# Side-chain changes in a nanobody modelled against a cupin type-2 domain-containing protein

The starting design is a 122-residue nanobody (VHH) that sits against strands and adjoining loops of its target, a cupin type-2 domain-containing protein. All structures and outcomes here are computed, not measured, with each effect taken from a comparison of predicted interfaces.

Target sequence: MKGFVTDIEKQTLENDNFRKVLYTSEHNQLVLMSLLPKEEIGLETHADNDQFFRFEKGEGKCLIDGNECELKDGVAVIVPAGAEHNIINTSETEPLKLYTLYSPPHHKDGLVRKTKEEAEADSPEFDGETTE

Starting nanobody: QVQLQESGGGLVQAGGSLRLSCAVSGSISNIFSTGWYRQAPGKQREFVASILSSGITLYRDSVKGRFTISRDNAKNTVYLQMNSLKPEDTAVYYCNANLRRSSGSFQTEQYWGQGTQVTVSS

Structure prediction before any mutation:
């Protein structure tokens, strides 16, 4: 296997998709996200996944089981499995750019959704097929 | 160092309105957000609405268009105007303040009010 080596900061800053899966291994899945002004991922709970977030541009708010965190460039967040959470872009004008790791994978490998509406309409789950 | 005093809860018919108030006192210069959470019996406390120190307002999807959060800076009071109330809005409503920490942690320090009961009858 070759693994996956990238300039993750550049990839994250250049991504305009709501969700883009970059690499899926057996135990980790790397995903880029971009939230439009005032957009949010939405309140959710992942019973079987821990989720790491790293924010590269923008400002926002994170909710984790009723706890609030301020989001800025360089902030990292870990949401443990079973915690109810949301990521909210609090800017009126700028995108919130981030990458996230699901441990283990959550989405189908190679998934790309340009908008939140598309992602909500159809987002196939991980089916066991890794990138390599 | 922040004290929160809620008022305005009560019993109301479905379709009715209530206005909750939260008086905020103490060391308020570091506030990141002030808002409302609610907890129904047997459920986890859930986010309802918040207003950031910048003035930006955020709402849970299920209350958008029905609830309005606002702030009176002269009185240091945050309000939640609740219109078109439904039985599923029945809960204890908690005022919450989130302060930035001096330690450089981005996780806020939270302060909570005592809660006020809102009951919406069908």
């Amino acid at each position: 296997m070759k693994g996956f080596v990238t300039d993750i900061e550049k990839q994250t800053l250049e991504n305009d998709n709501f969700r883009k899966v970059l690499y899926t291994s057996e135990h980790n899945q790397l995903v880029l996200m971009s939230l439009l002004p005032k957009e949010e991922i939405g309140l959710e709970t992942h019973a079987d996944n821990d989720q790491f977030f790293r924010f590269e541009k923008g400002e926002g708010k994170c909710l984790i089981d009723g706890n609030e965190c301020e989001l800025k460039d360089g902030v990292a967040v870990i949401v443990p499995a079973g915690a109810e959470h949301n990521i909210i872009n609090t800017s009126e004008t700028e995108p919130l750019k981030l990458y996230t790791l699901y441990s283990p994978p959550h989405h189908k490998d190679g998934l790309v959704r340009k908008t939140k509406e598309e992602a909500e309409a159809d987002s196939p789950e991980f089916d066991g097929e890794t990138t390599e | 160092q922040v004290q929160l005093q809620e008022s305005g809860g009560g019993l109301v018919q479905a379709g009715g309105s209530l206005r909750l108030s939260c008086a905020v006192s103490g060391s308020i210069s570091n506030i990141f957000s002030t808002g409302w959470y609610r907890q129904a019996p047997g459920k986890q406390r859930e986010f309802v609405a918040s207003i950031l120190s910048s003035g930006i307002t955020l709402y849970r999807d299920s209350v958008k268009g029905r609830f309005t959060i606002s702030r009176d800076n002269a009185k240091n009071t945050v309000y939640l105007q609740m219109n078109s109330l439904k039985p599923e809005d029945t809960a204890v409503y908690y005022c919450n303040a989130n302060l930035r920490r001096s330690s450089g942690s981005f996780q806020t320090e939270q302060y909570w009010g005592q809660g006020t009961q809102v009951t919406v009858s069908s």

Residues are numbered sequentially along each chain, not by an antibody scheme. The nanobody's CDR3 runs alongside the target from G66 to E70, pairing backbones with E68 and E70, and its R100 forms a salt bridge with target E70. CDR1 touches target K61, E68 and E70, while CDR2 covers K61, I88 and T90. From the framework, Y37 reaches target G66 and E68, and F47 rests on target L63. Each new design is built on the best one so far, the current lead, and compared with it.

## 1. I56F

I56F is predicted to tighten the binder's hold on the target relative to the starting design. In CDR2, I56 only grazes target T90 and E92, whereas F56 lies against target K38, I88 and T90. The larger ring probably spans a gap and buries more nonpolar surface. This design becomes the current lead.

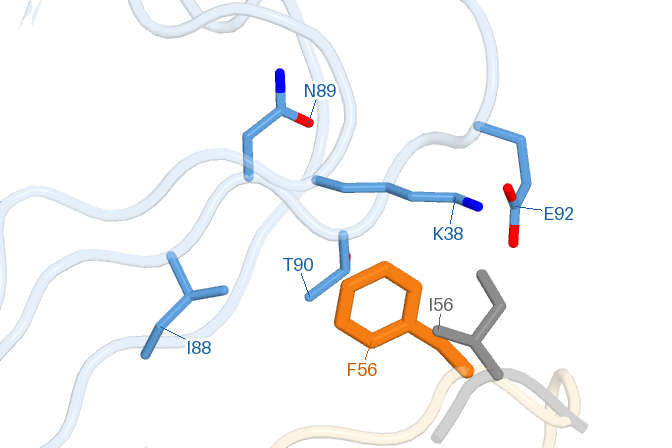
I56F near target K38, I88, T90 and E92, with the old side chain gray, the new one orange and target residues blue. Only one of the repeated predictions is pictured each time, with dashes for its possible hydrogen bonds; the text goes by what most predictions agree on, which may be fewer bonds.

## 2. L52H

According to the prediction, the L52H variant binds far worse than the current lead. L52 in CDR2 rests against target T90, but with histidine there the nanobody has no reliable placement, so no new contacts can be read. A polar ring may be a poor substitute for leucine among these particular neighbours. The mutation is not kept.

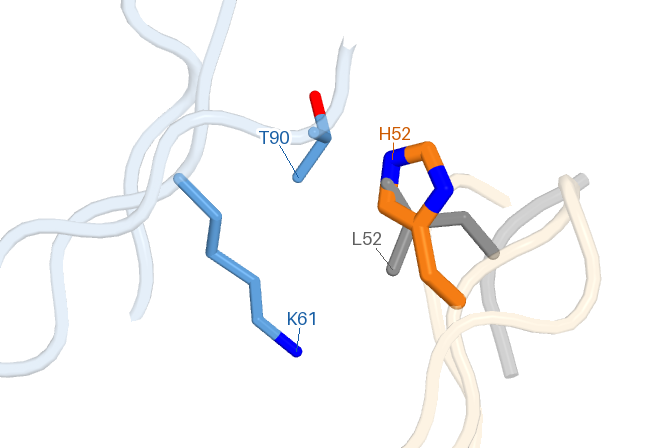
L52H with target K61 and T90.

## 3. Q110Y

The calculations indicate that Q110Y strongly disfavors complex formation. Q110 in CDR3 hydrogen bonds to the backbone of target G66, and the tyrosine variant yields no trustworthy complex. A rigid, bulky ring plausibly cannot approach that backbone as a flexible amide does. Q110 stays.

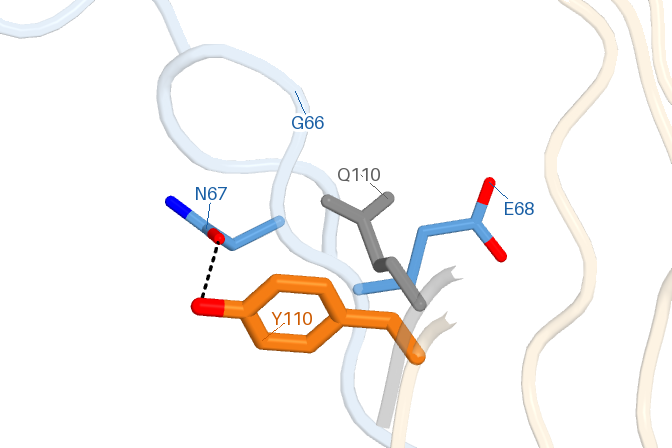
Q110Y beside target G66, N67 and E68.

## 4. N98Y

N98Y is predicted to be strongly affinity-reducing. N98 in CDR3 lies against target E68 and hydrogen bonds to it. With tyrosine, the binding geometry becomes uncertain, perhaps because the site has room for a short amide but not for an aromatic ring. The current lead is unchanged.

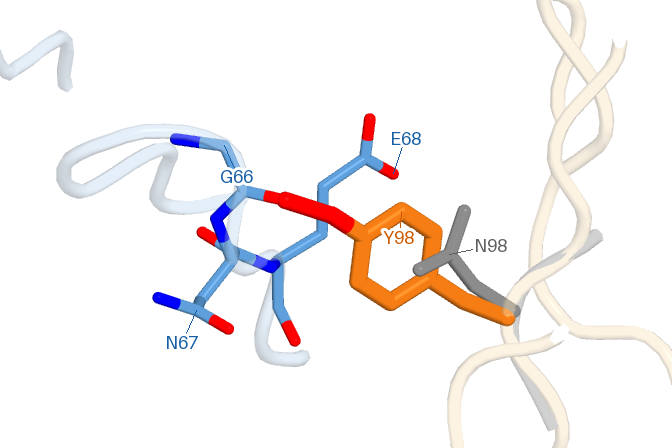
N98Y beside target G66, N67 and E68.

## 5. N98D

N98D leaves the modelled hold on the target much looser, again without a dependable pose. Aspartate is about the size of asparagine, so bulk cannot be the only constraint here. The mutation removes the amide's hydrogen-bond donor and would put a negative charge next to target E68, a likely source of repulsion. N98 is retained.

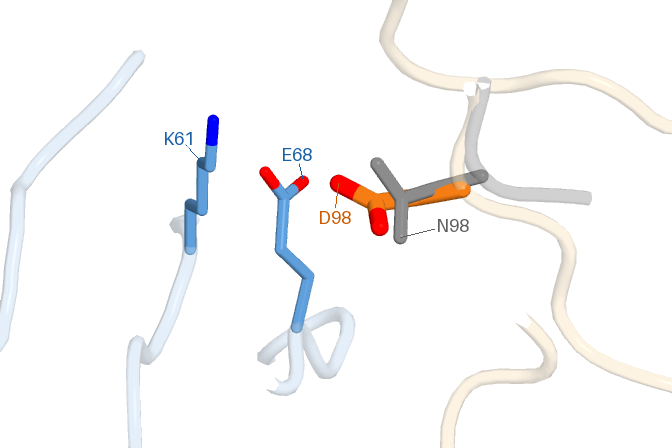
N98D with target K61 and E68, the variant laid onto the earlier design's pose.

## 6. N98E/F106L

The N98E/F106L variant is expected to bind far worse than the current lead. Before these CDR3 mutations, N98 bonds to target E68, while F106 pairs backbones with target E70 and covers E70, K72 and V75. The variant has no credible placement. A second acid failing at position 98 fits repulsion from target E68, but this design cannot separate that from the smaller side chain at 106. Neither mutation is kept.

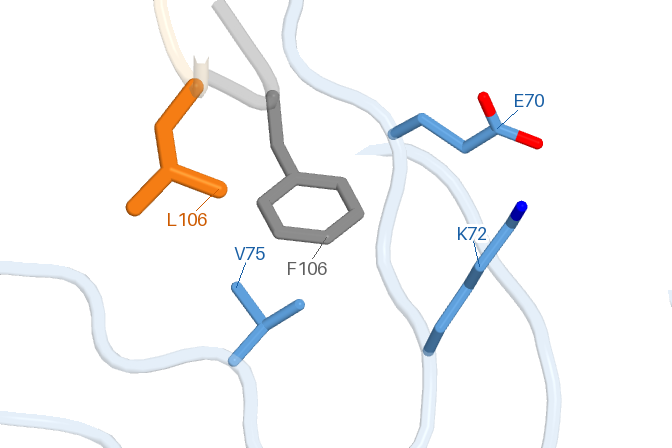
F106L with target E70, K72 and V75, the variant laid onto the earlier design's pose.

## 7. L58I

In the calculations, L58I favors complex formation. In the current lead, CDR2 residue L58 touches only target I88, whereas I58 reaches both I88 and K61. The two side chains are equal in size and both nonpolar, so the gain probably comes from shape, with the earlier branch of isoleucine fitting better against these strand residues. The current lead now carries I56F/L58I.

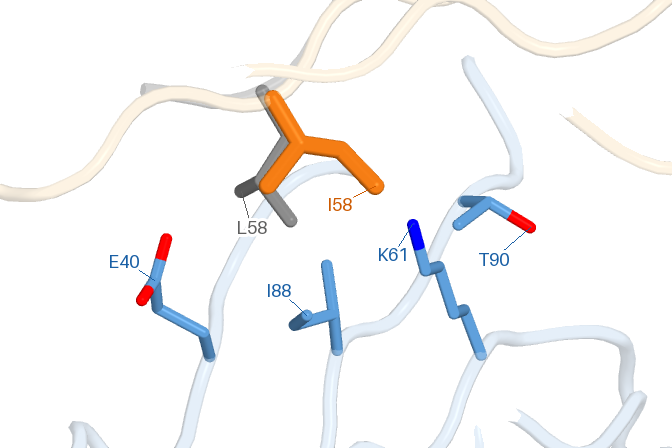
L58I among target E40, K61, I88 and T90.

## 8. F106L

F106L alone is computed to be affinity-reducing. The backbone pairing with target E70 survives, as does contact with target V75, but leucine no longer reaches target K72. The lost contact between the ring and that lysine may explain the decline. F106 remains in the current lead.

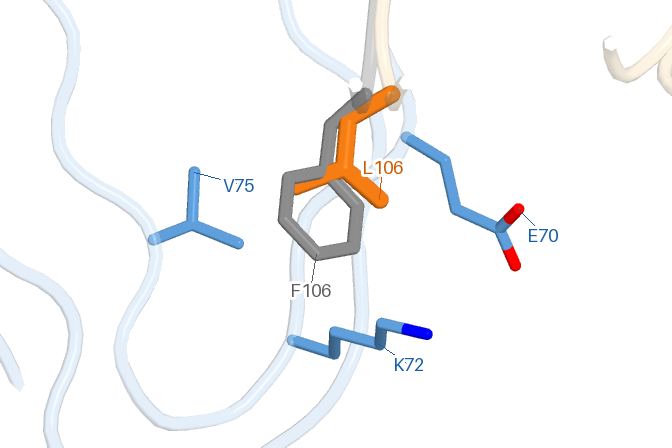
F106L with target E70, K72 and V75.

## 9. F32Y/L52H/S54D

F32Y/L52H/S54D tightens the predicted hold on the target. In CDR1, F32 simply lies against target K61 and E70. Y32 hydrogen bonds to K61 and the E70 backbone, and lies along E68, C69 and E70. In CDR2, H52 gives up the leucine's contact with target T90 and instead sits against K61 and E68, hydrogen bonding to both. S54 has no consistent partner, whereas D54 forms a salt bridge with target K61.

The surroundings also shift. Binder S33, Y37 and S50 lose hydrogen bonds to target E68, the G66 backbone and K61, respectively. Framework Q44 gains one to the target G82 backbone, and binder E46 comes close to the like-charged target E84.

The new polar groups appear to complement the charges of target K61 and E68, although no single mutation can take the credit. L52H fares badly in design 2, so its effect seems to depend on its neighbours, which now also include I58. All three mutations join the current lead.

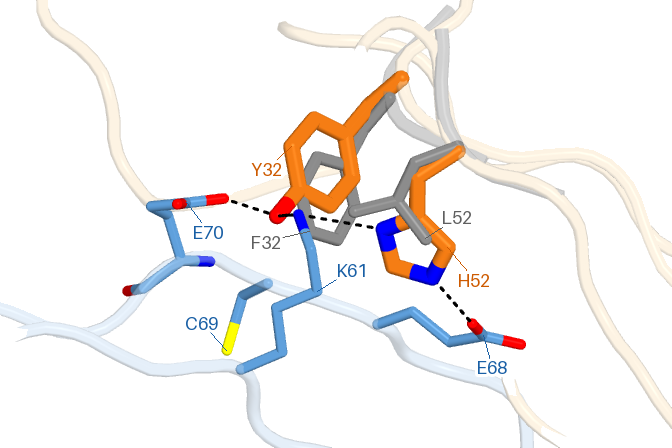
F32Y and L52H with target K61, E68, C69 and E70, the old binder laid onto the new pose.

## 10. Y32W

According to the prediction, the Y32W variant binds far worse than the current lead. W32 still covers target E68, C69 and E70, but the hydrogen bonds to K61 and the E70 backbone disappear. Nearby, binder S33 and N98 no longer rest on target E68, and Y37 replaces N96 in bonding to the target G66 backbone. The tyrosine hydroxyl probably matters, and the larger indole may also displace its neighbours. Y32 stays.

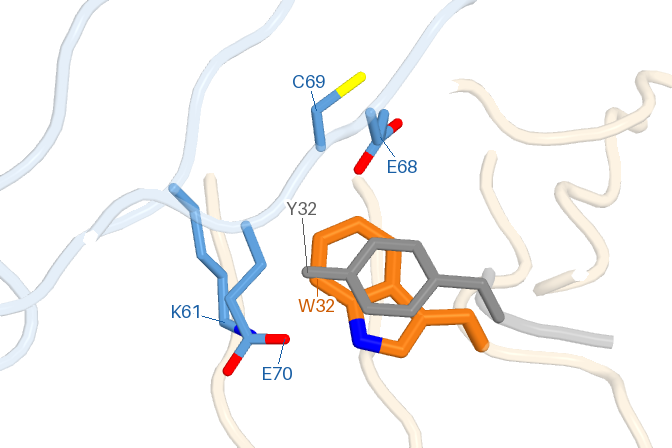
Y32W with target K61, E68, C69 and E70.

## 11. D54E/I58L/N96H

The calculations indicate that D54E/I58L/N96H strongly disfavors the complex. E54 preserves the salt bridge with target K61. L58 touches target I88 but drops the contact that I58 now makes with L63. In CDR3, H96 merely rests against target G66, where N96 hydrogen bonds to the backbone.

Binder Y32 also loses its contact with target C69 and its bond to the E70 backbone, and new hydrogen bonds from binder S33, Y37 and N98 apparently do not compensate. The result agrees with the preference for isoleucine in design 7, but the loss cannot be assigned to one mutation. None is kept.

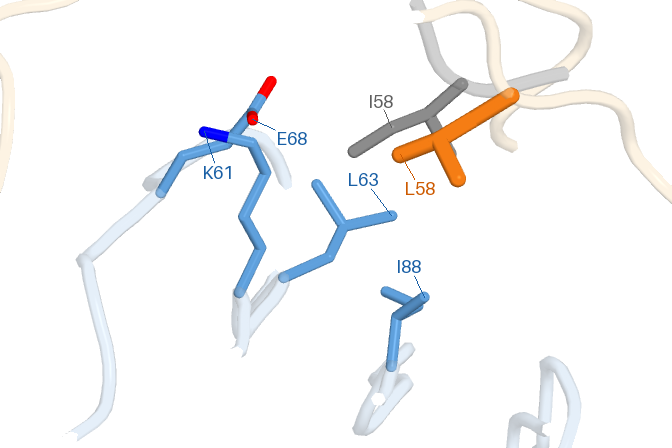
I58L with target K61, L63, E68 and I88.

## 12. Q110H

Q110H is expected to be strongly affinity-reducing. In the current lead, Q110 lies against target G66 and N67, and with histidine no convincing pose emerges. Both a large ring and a smaller one now fail here, which suggests that the site needs the slim, flexible shape of glutamine. Q110 is retained.

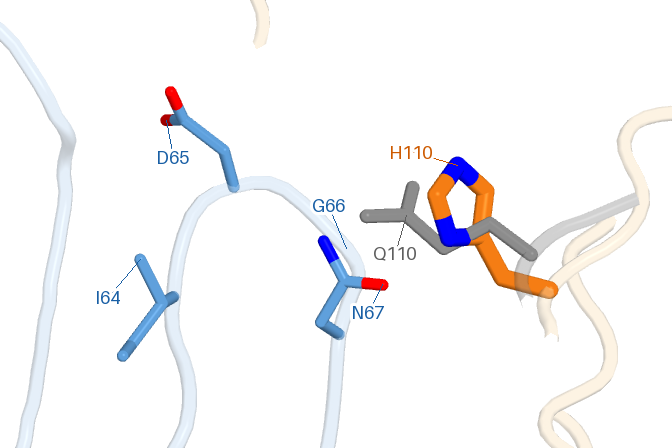
Q110H beside target I64, D65, G66 and N67.

## 13. S50Q

S50Q greatly loosens the modelled hold on the target. By this stage, S50 in CDR2 hydrogen bonds to target E68, and the glutamine variant cannot be placed reliably. Glutamine can also donate hydrogen bonds, so its extra length in a crowded spot is the likelier problem. The current lead keeps S50.

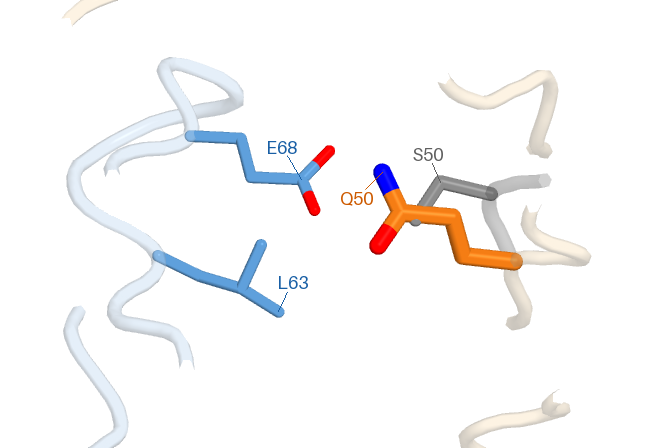
S50Q with target L63 and E68.

## 14. F56I/F106L

The F56I/F106L variant is predicted to bind better than the current lead. Restoring isoleucine at position 56 keeps contact with target K61 and T90 but gives up I88. L106 retains target V75 and loses E70 and K72. Elsewhere, binder I58 gains contact with target K61, while binder T108 adds a backbone hydrogen bond to target N67 and settles against C69.

Each mutation runs against an earlier result, from designs 1 and 8, and the contacts lost at these positions do not explain the gain. The smaller side chains may let CDR2 and CDR3 seat more closely in the remodelled interface, but neither is tested alone in this background. Both are carried forward.

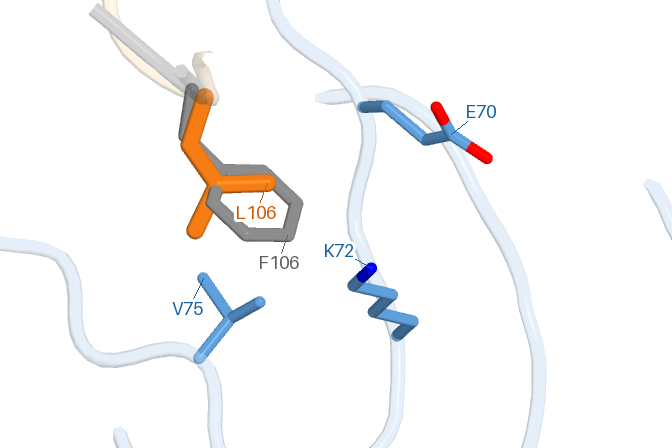
F106L with target E70, K72 and V75.

## 15. D54Q/Q110H

In the calculations, D54Q/Q110H strongly disfavors complex formation. D54Q removes the charge behind the salt bridge with target K61. Q110H replaces a glutamine that now lies against target G66 and N67 and hydrogen bonds to N67 and the D65 backbone. The variant has no dependable pose. Q110H is damaging by itself in design 12, so the cost of D54Q remains unknown. Neither mutation is kept.

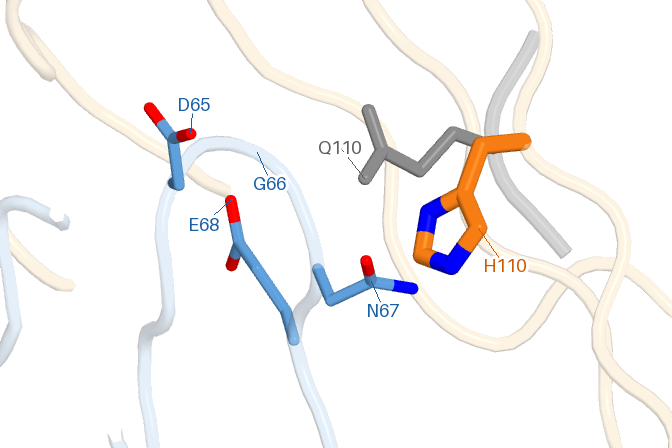
Q110H with target D65, G66, N67 and E68, the variant laid onto the earlier design's pose.

## The resulting design and what the predictions favor

The best design overall is design 14, which differs from the start by F32Y/L52H/S54D/L58I/F106L. Its interface is modelled with confidence, and it is predicted to bind far better than the starting nanobody.

Final nanobody: QVQLQESGGGLVQAGGSLRLSCAVSGSISNIYSTGWYRQAPGKQREFVASIHSDGITIYRDSVKGRFTISRDNAKNTVYLQMNSLKPEDTAVYYCNANLRRSSGSLQTEQYWGQGTQVTVSS

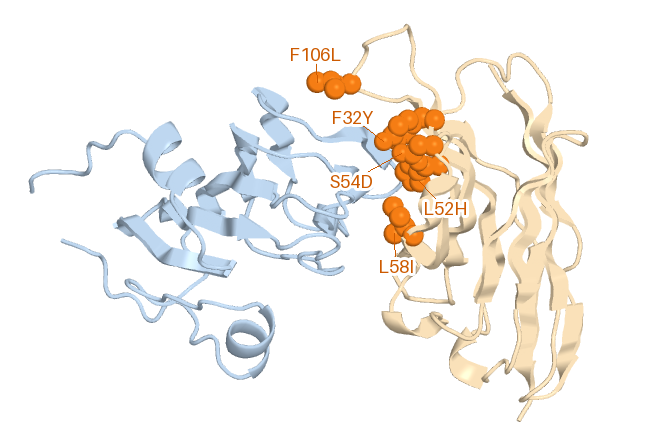
The whole final complex, with the target pale blue, the binder pale orange and the side chains that differ from the start as orange spheres.

The predictions favor a polar network around target K61, E68 and E70. Binder Y32 and H52 supply rings that both pack and hydrogen bond, D54 offers an acid to K61, and R100 offers a base to E70. Y32, H52 and D54 are supported as a set, and histidine at 52 fails without the other changes.

Along the target from D65 to E68, the models favor slim, neutral hydrogen-bonding side chains, namely binder S50, N96, N98, T108 and Q110. Nonpolar contact comes from binder F47 and I58 on target L63, I58 on I88, I56 on T90 and L106 on V75. Isoleucine is preferred to leucine at 58, while the best size at 56 and 106 depends on the rest of the interface.

The changes the predictions argue against are an acid or a bulky ring at binder position 98, a ring at 110, a longer side chain at 50 and tryptophan in place of tyrosine at 32.